# Recognizing a Basic Ribosomal Protein: An Antibody Fv Against uS17

The target is small ribosomal subunit protein uS17 from *Bifidobacterium adolescentis*.

Target sequence, whose residues are written without a prefix: MAEERNFRKVRRGYVVSDKMDKTISVELEQRSTHPLYGKVVRSTRTVKVHDEHNEAHIGDLVSIMETRPLSKTKRWRLDSIIERAK

Starting antibody Fv, with its chains marked H: and L: and each numbered sequentially: VH: QVQLQETGGGLVQPGGSMKISCVTSGFTFSTYSMSWVRQSPGKGLEWVAEIQDKYDGYTTYYAPSVKGRFTVSRDDSQNMVYLQMNNLRAEDTGIYYCAQNRNRDYSLQYWGQGTTVTVSS VL: DIVLTQTPLTLPVSPGQRATISCRASQSVVKDGMTLLNWYQQKPGQPPKLLVHADFILASGVPARFSGSGSGTDFTLTIHPVEPEDFATYYCQQTFAIVLTFGGGTKLEIK

All structures and binding effects described here are computed predictions, and none has been measured.

## CDR-H1, CDR-H2 and CDR-L1 around R8 and E4

The first mutant combines H:S33E + H:D53P + L:K31R. In the starting design, H:S33 in CDR-H1 makes only slight contact with R8. H:D53 in CDR-H2 forms salt bridges with R8 and R77. L:K31 in CDR-L1 forms a salt bridge with E4, hydrogen-bonds to the backbone of R5 and lies against F7. The H:S33E + H:D53P + L:K31R variant is predicted to bind the target less avidly than the running best, which remains the starting design. None of the three new side chains is placed with confidence. Proline has no charge to offer R8 and R77, which may contribute, but the three substitutions cannot be separated.

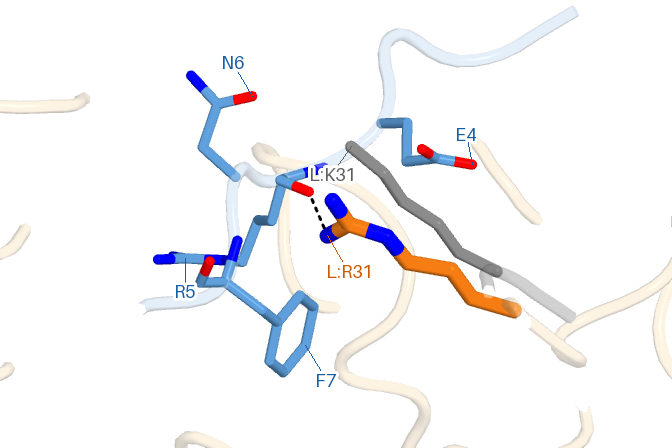
Close-up of L:K31R with target residues E4, R5, N6 and F7; the old side chain is gray, the new one orange and the target's residues blue. Throughout, dashed lines are the polar contacts of just the one model drawn; a bond that most other predictions lack is treated as absent in the text.

The next mutant, again built on the starting design, carries H:G57M + H:Y106V + L:A97T. H:G57, in CDR-H2, sits at the edge of R68 with little contact. H:Y106 in CDR-H3 lies against R5 and F7, and L:A97 in CDR-L3 hydrogen-bonds to R5 through its backbone. If H:G57M + H:Y106V + L:A97T is engineered into this binder, the target is predicted to find it an unchanged partner, and the running best stays as it was. H:M57 now rests on R68, H:V106 still reaches R5 and F7, and L:T97 keeps its backbone hydrogen bond while touching A2 and E3. The smaller but still hydrophobic valine probably preserves enough of the tyrosine's contact, though the trio was modelled only together.

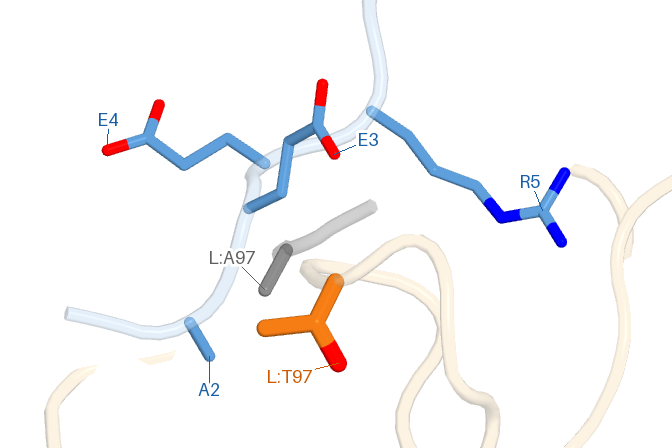
Close-up of L:A97T with target residues A2, E3, E4 and R5.

## CDR-L3 beside F7, CDR-H2 beside R5 and H50

L:T95I changes a CDR-L3 residue that has only marginal contact with R5 and F7. After L:T95I, the binder is expected to bind as before, so the starting design is still the running best. L:I95 settles against F7, but H:Y106 loses its contact with R5, and L:K31 and L:M34 lose theirs with F7. Isoleucine's greasy side chain suits F7, and the likely reason for no net gain is that neighboring contacts are given up in exchange.

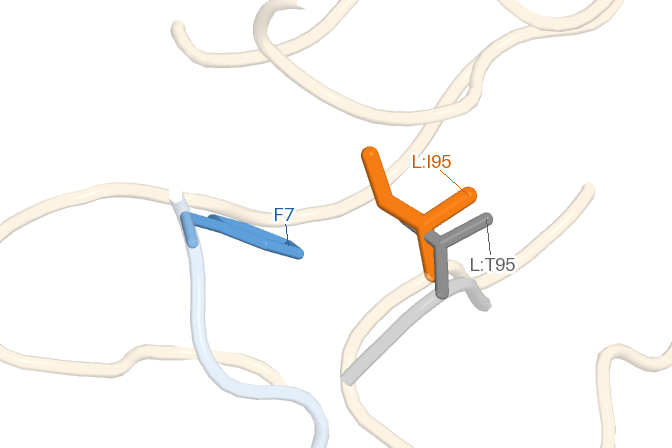
Close-up of L:T95I with target residue F7.

H:Q52K concerns a CDR-H2 residue that grazes R5. The H:Q52K variant is predicted to bind the target about as well as the running best, which is not replaced. The substitution puts a positive lysine close to a positive arginine, where some repulsion would be expected. Elsewhere, H:Y61 comes to rest on R5 and L:K31 gains a hydrogen bond to N6. Lysine's long, flexible chain may let its charge keep some distance from R5, which would explain why the pairing is tolerated.

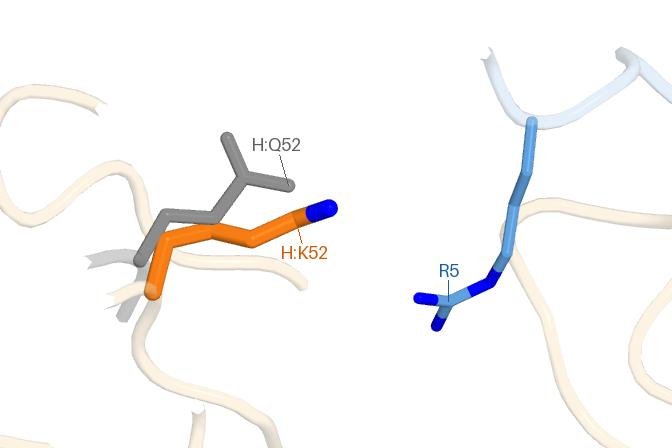
Close-up of H:Q52K with target residue R5.

H:Y55R replaces a CDR-H2 tyrosine that has the broadest set of contacts in the starting design. H:Y55 hydrogen-bonds to H50, lies against H50, T67, L70 and R77, and pairs backbone to backbone with R68. If H:Y55R is engineered into this binder, the target is predicted to find it a looser partner, and the starting design remains the running best. The new arginine has no confidently modelled contacts. The substitution removes an aromatic ring and brings positive charge toward R68 and R77, so lost contact and like-charge repulsion are both plausible causes.

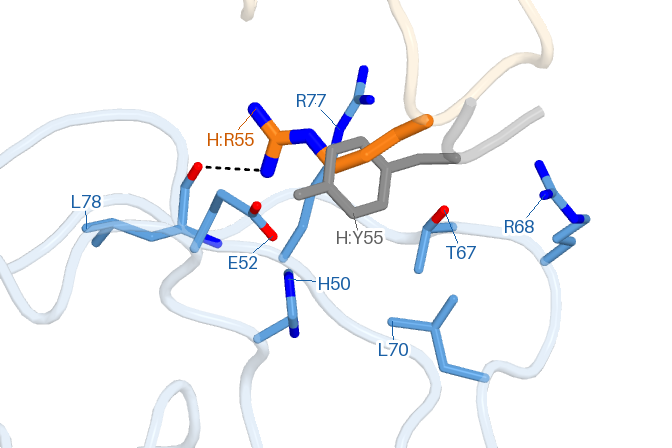
Close-up of H:Y55R with target residues H50, E52, T67, R68, L70, R77 and L78.

## CDR-H3 beside M65, CDR-H2 beside R68

H:N103K changes a CDR-H3 asparagine that hydrogen-bonds to R8 and touches M65. After H:N103K, the binder is expected to bind as before, and the running best is unchanged. H:K103 still touches M65, but the hydrogen bond to R8 gives way to a salt bridge with D79. Lysine's positive charge suits that aspartate, and the new attraction may roughly offset the lost bond.

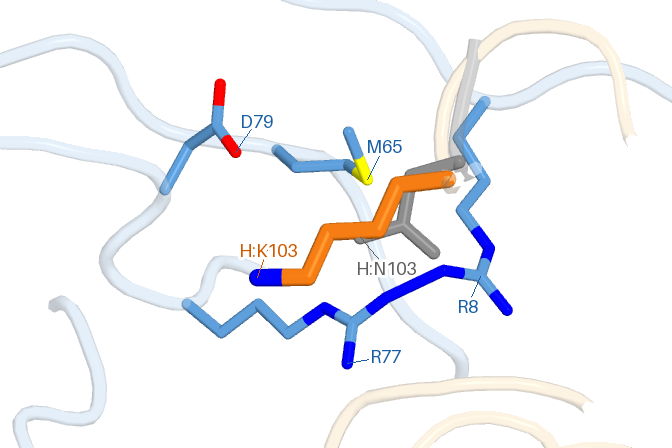
Close-up of H:N103K with target residues R8, M65, R77 and D79.

H:K54W acts at a CDR-H2 lysine that forms a salt bridge with E52 and a backbone hydrogen bond to R68. The H:K54W variant is predicted to bind the target more avidly than the running best, and it becomes the new running best. The salt bridge to E52 is gone, the backbone bond to R68 remains, and the indole ring now covers R68 and L70. A large aromatic surface over L70 and the arginine's side chain probably outweighs the single charge pair.

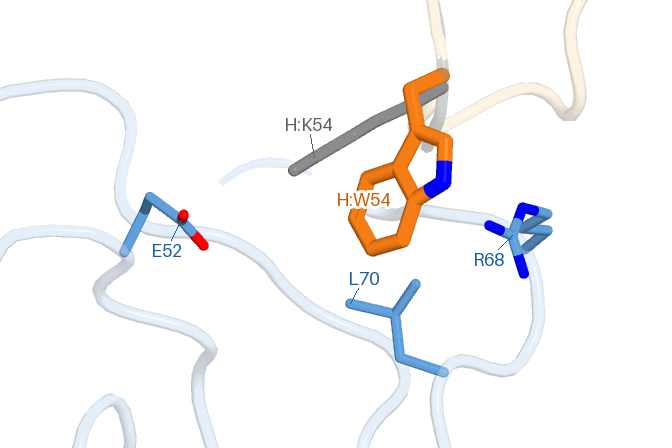
Close-up of H:K54W with target residues E52, R68 and L70.

On this W54 background, H:G57S alters the CDR-H2 glycine at the edge of R68. If H:G57S is engineered into this binder, the target is predicted to find it a far looser partner, so the mutant is set aside and H:K54W stays the running best. H:S57 actually gains a hydrogen bond to R68, while H:N103 loses its own to R8. One lost bond hardly accounts for so large a predicted drop, and the contacts leave it largely unexplained.

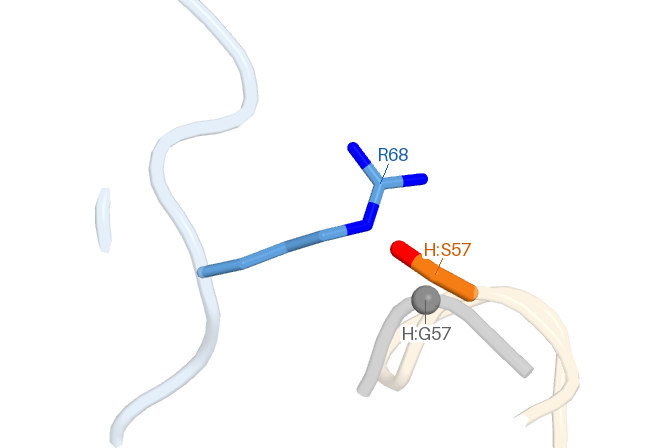
Close-up of H:G57S with target residue R68.

## CDR-L3 over E4

L:F96Y affects a CDR-L3 phenylalanine that lies against E4 and pairs backbone to backbone with R5. After L:F96Y, the binder is predicted to bind more loosely, and the running best does not change. L:Y96 keeps both contacts and adds a hydrogen bond to E4, so the visible contacts do not explain the loss.

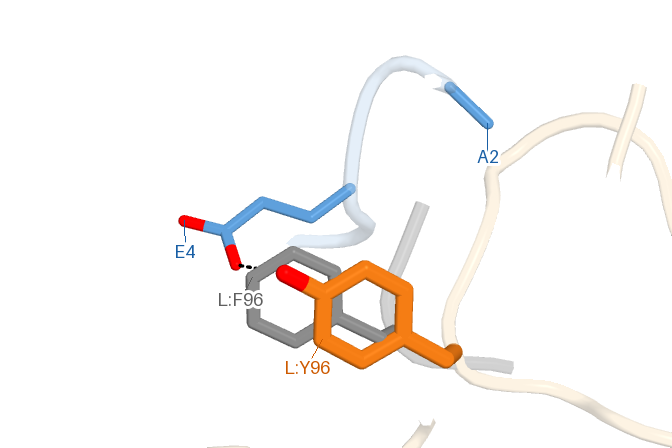
Close-up of L:F96Y with target residues A2 and E4.

L:F96L makes a different change at the same residue, starting again from phenylalanine. The L:F96L variant is predicted to bind the target less avidly than the running best, which is retained. L:L96 also keeps its contact with E4 and its backbone pairing with R5, although L:Q27 loses a contact with M1. Taken with L:F96Y, the result suggests that the site prefers a ring without a polar group: leucine lacks the ring, and tyrosine adds a hydroxyl.

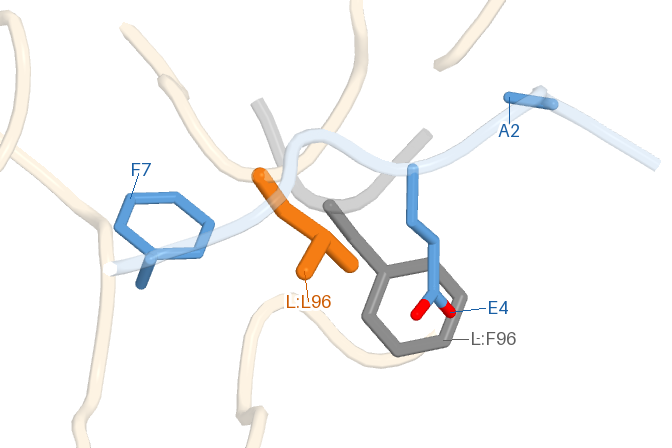
Close-up of L:F96L with target residues A2, E4 and F7.

## CDR-H3 beside V10 and D79

The next mutant joins H:D56F + H:R104P + L:L100V. H:D56 in CDR-H2 forms a salt bridge with R8. H:R104 in CDR-H3 rests on V10 and forms a salt bridge with D79, and L:L100 in CDR-L3 lies against R5. If H:D56F + H:R104P + L:L100V is engineered into this binder, the target is predicted to find it a far looser partner, and H:K54W remains the running best. H:F56 gains contact with N6, F7 and R8, H:P104 keeps only V10, and L:V100 just grazes R5. The salt bridges to R8 and D79 are lost at once, a likely contributor, but no single substitution can be held responsible.

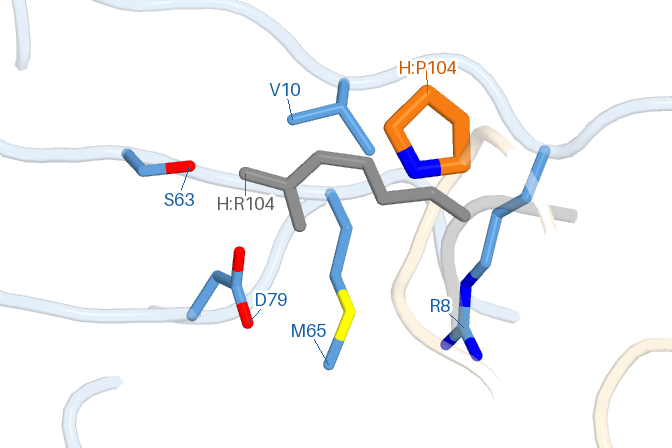
Close-up of H:R104P with target residues R8, V10, S63, M65 and D79.

H:R104G tests that CDR-H3 arginine alone, with its V10 contact and its salt bridge to D79. After H:R104G, the binder is predicted to bind far more loosely, and the running best is kept. Glycine gives up both contacts and has only a faint one with F7. With no side chain, it can supply neither the positive charge nor the reach of arginine, which probably explains the loss.

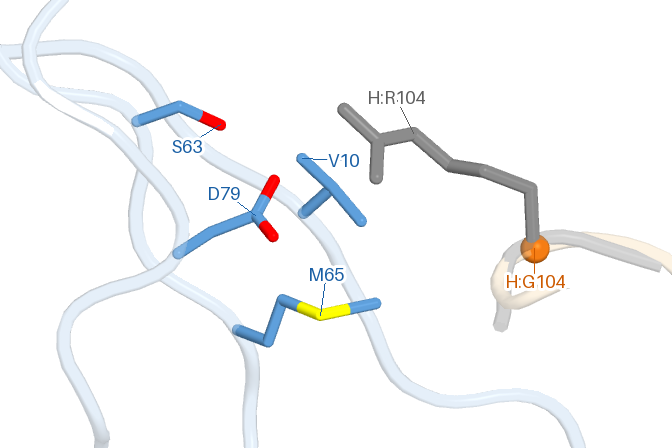
Close-up of H:R104G with target residues V10, S63, M65 and D79.

## CDR-H1 beside R77

H:T31S trims a CDR-H1 threonine that has slight contact with R8 and R77 in the running best. The H:T31S variant is predicted to bind the target more avidly than the running best and takes its place, so H:S31 joins H:W54. The serine's backbone now hydrogen-bonds to R77. Serine is smaller than threonine by one methyl group, which may let the loop sit closer.

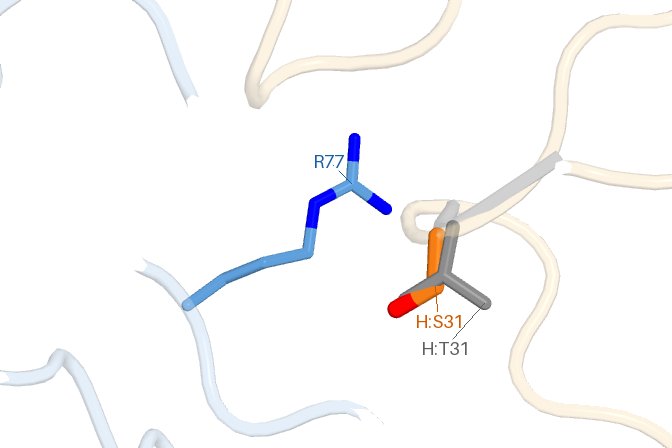
Close-up of H:T31S with target residue R77.

Another mutant brings together H:S31G + L:F96L + L:L100N. H:S31 has its backbone bond to R77, L:F96 its contact with E4 and backbone pairing with R5, and L:L100 its contact with R5. If H:S31G + L:F96L + L:L100N is engineered into this binder, the target is predicted to find it an unchanged partner, and the running best stands. H:G31 keeps the bond to R77 and L:L96 keeps both its contacts, while L:N100 retains only a trace of its own. H:R104 loses its salt bridge with D79, yet H:Y106 gains a hydrogen bond to R8. Gains and losses may cancel, but the combination hides what each substitution does.

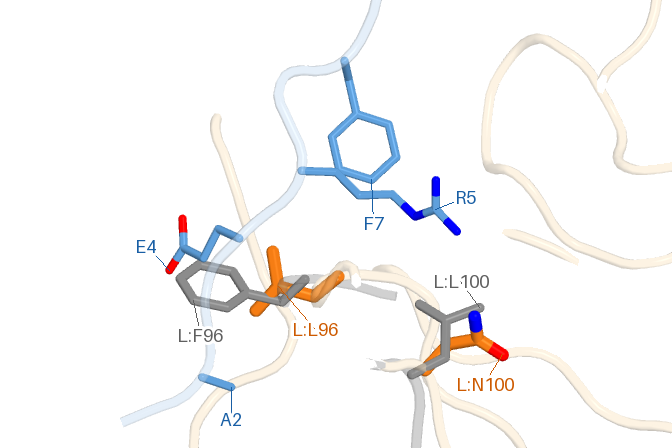
Close-up of L:F96L + L:L100N with target residues A2, E4, R5 and F7.

## CDR-H1 and CDR-H2 across H53, R68 and H50

H:T28Y + H:Q52K + H:G57S spans both loops. H:T28 in CDR-H1 has no steady contact with the target, H:Q52 grazes R5, and H:G57 sits at the edge of R68. After H:T28Y + H:Q52K + H:G57S, the binder is predicted to bind tighter, and all three substitutions are carried forward in a new running best. H:Y28 reaches H53 and E55, H:K52 lies near the like-charged R5, and H:S57 hydrogen-bonds to R68. The tyrosine's aromatic surface, placed where there was no contact before, is a plausible source of the gain, but the trio does not isolate it.

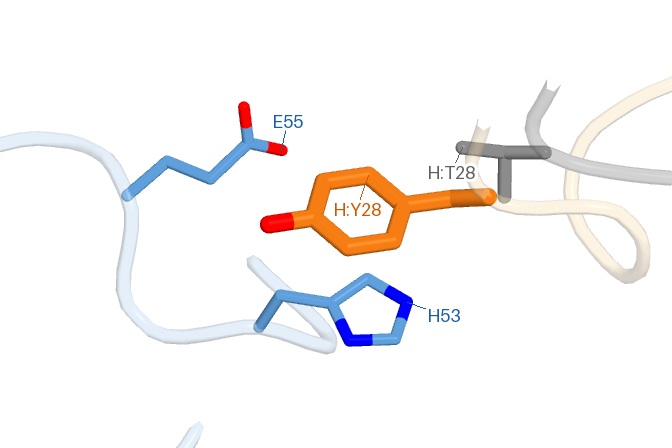
Close-up of H:T28Y with target residues H53 and E55.

H:Y55S returns to the CDR-H2 tyrosine, which here touches H50, T67, L70 and R77 and hydrogen-bonds to R68 through its backbone. The H:Y55S variant is predicted to bind the target far less avidly than the running best, which is therefore kept. H:S55 hydrogen-bonds to R8 and R77 but no longer reaches H50, T67 or L70, and H:R104 loses its salt bridge with D79. Serine is too small to replace the ring's broad contact, the probable main cause.

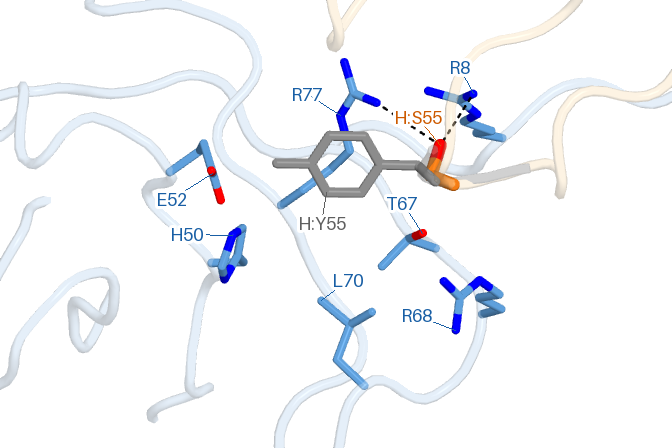
Close-up of H:Y55S with target residues R8, H50, E52, T67, R68, L70 and R77.

The overall best design carries H:T28Y, H:T31S, H:Q52K, H:K54W and H:G57S, and is predicted to bind far more tightly than the start, through an interface modelled with moderate confidence.

Final antibody Fv: VH: QVQLQETGGGLVQPGGSMKISCVTSGFYFSSYSMSWVRQSPGKGLEWVAEIKDWYDSYTTYYAPSVKGRFTVSRDDSQNMVYLQMNNLRAEDTGIYYCAQNRNRDYSLQYWGQGTTVTVSS VL: DIVLTQTPLTLPVSPGQRATISCRASQSVVKDGMTLLNWYQQKPGQPPKLLVHADFILASGVPARFSGSGSGTDFTLTIHPVEPEDFATYYCQQTFAIVLTFGGGTKLEIK

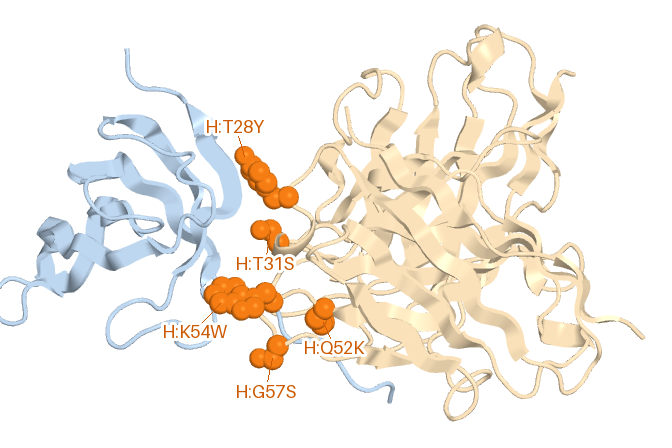
The whole final complex, with the target pale blue, the binder pale orange and the side chains that differ from the start as orange spheres.

## What this target wants from a binder

The predictions favor aromatic side chains in CDR-H2 over the patch formed by H50, T67, R68, L70 and R77. H:Y55 is the clearest case, since both arginine and serine weaken the modelled binding there. Tryptophan at H:54 is favored over lysine, even at the cost of a salt bridge with E52.

In CDR-H3, the predictions favor arginine at H:104, where it can reach V10 and D79. Glycine alone is strongly disfavored, and proline appears only in a poor combination. The D79 salt bridge may not be the whole story, because one mutant loses it without a predicted penalty.

The target's arginines, R5, R8 and R77, call for acidic partners, which H:E50, H:D53 and H:D56 supply. This rests on the contacts and on general chemistry: H:D53 and H:D56 were replaced only within weaker combinations, and H:E50 was never changed. A positive charge near R5 is not always harmful, since H:Q52K alone is predicted to be neutral.

At L:96, phenylalanine is favored over tyrosine or leucine when each is changed alone, though leucine is tolerated in one combination. At H:31, serine is favored over threonine, and glycine appears only in a neutral combination. H:N103K and L:T95I look interchangeable with the original residues.

H:G57S calls for the most caution. Alone it is strongly disfavored, yet it belongs to the combination that improves the modelled design, so its effect seems to depend on its surroundings. Tyrosine at H:28 is promising for reaching H53 and E55, but its own share remains unproven. Above all, the predictions advise against giving up the H:Y55 ring or the H:R104 side chain, and against judging a substitution by one new hydrogen bond: H:G57S and L:F96Y each gain one and are still predicted to bind more weakly when made alone.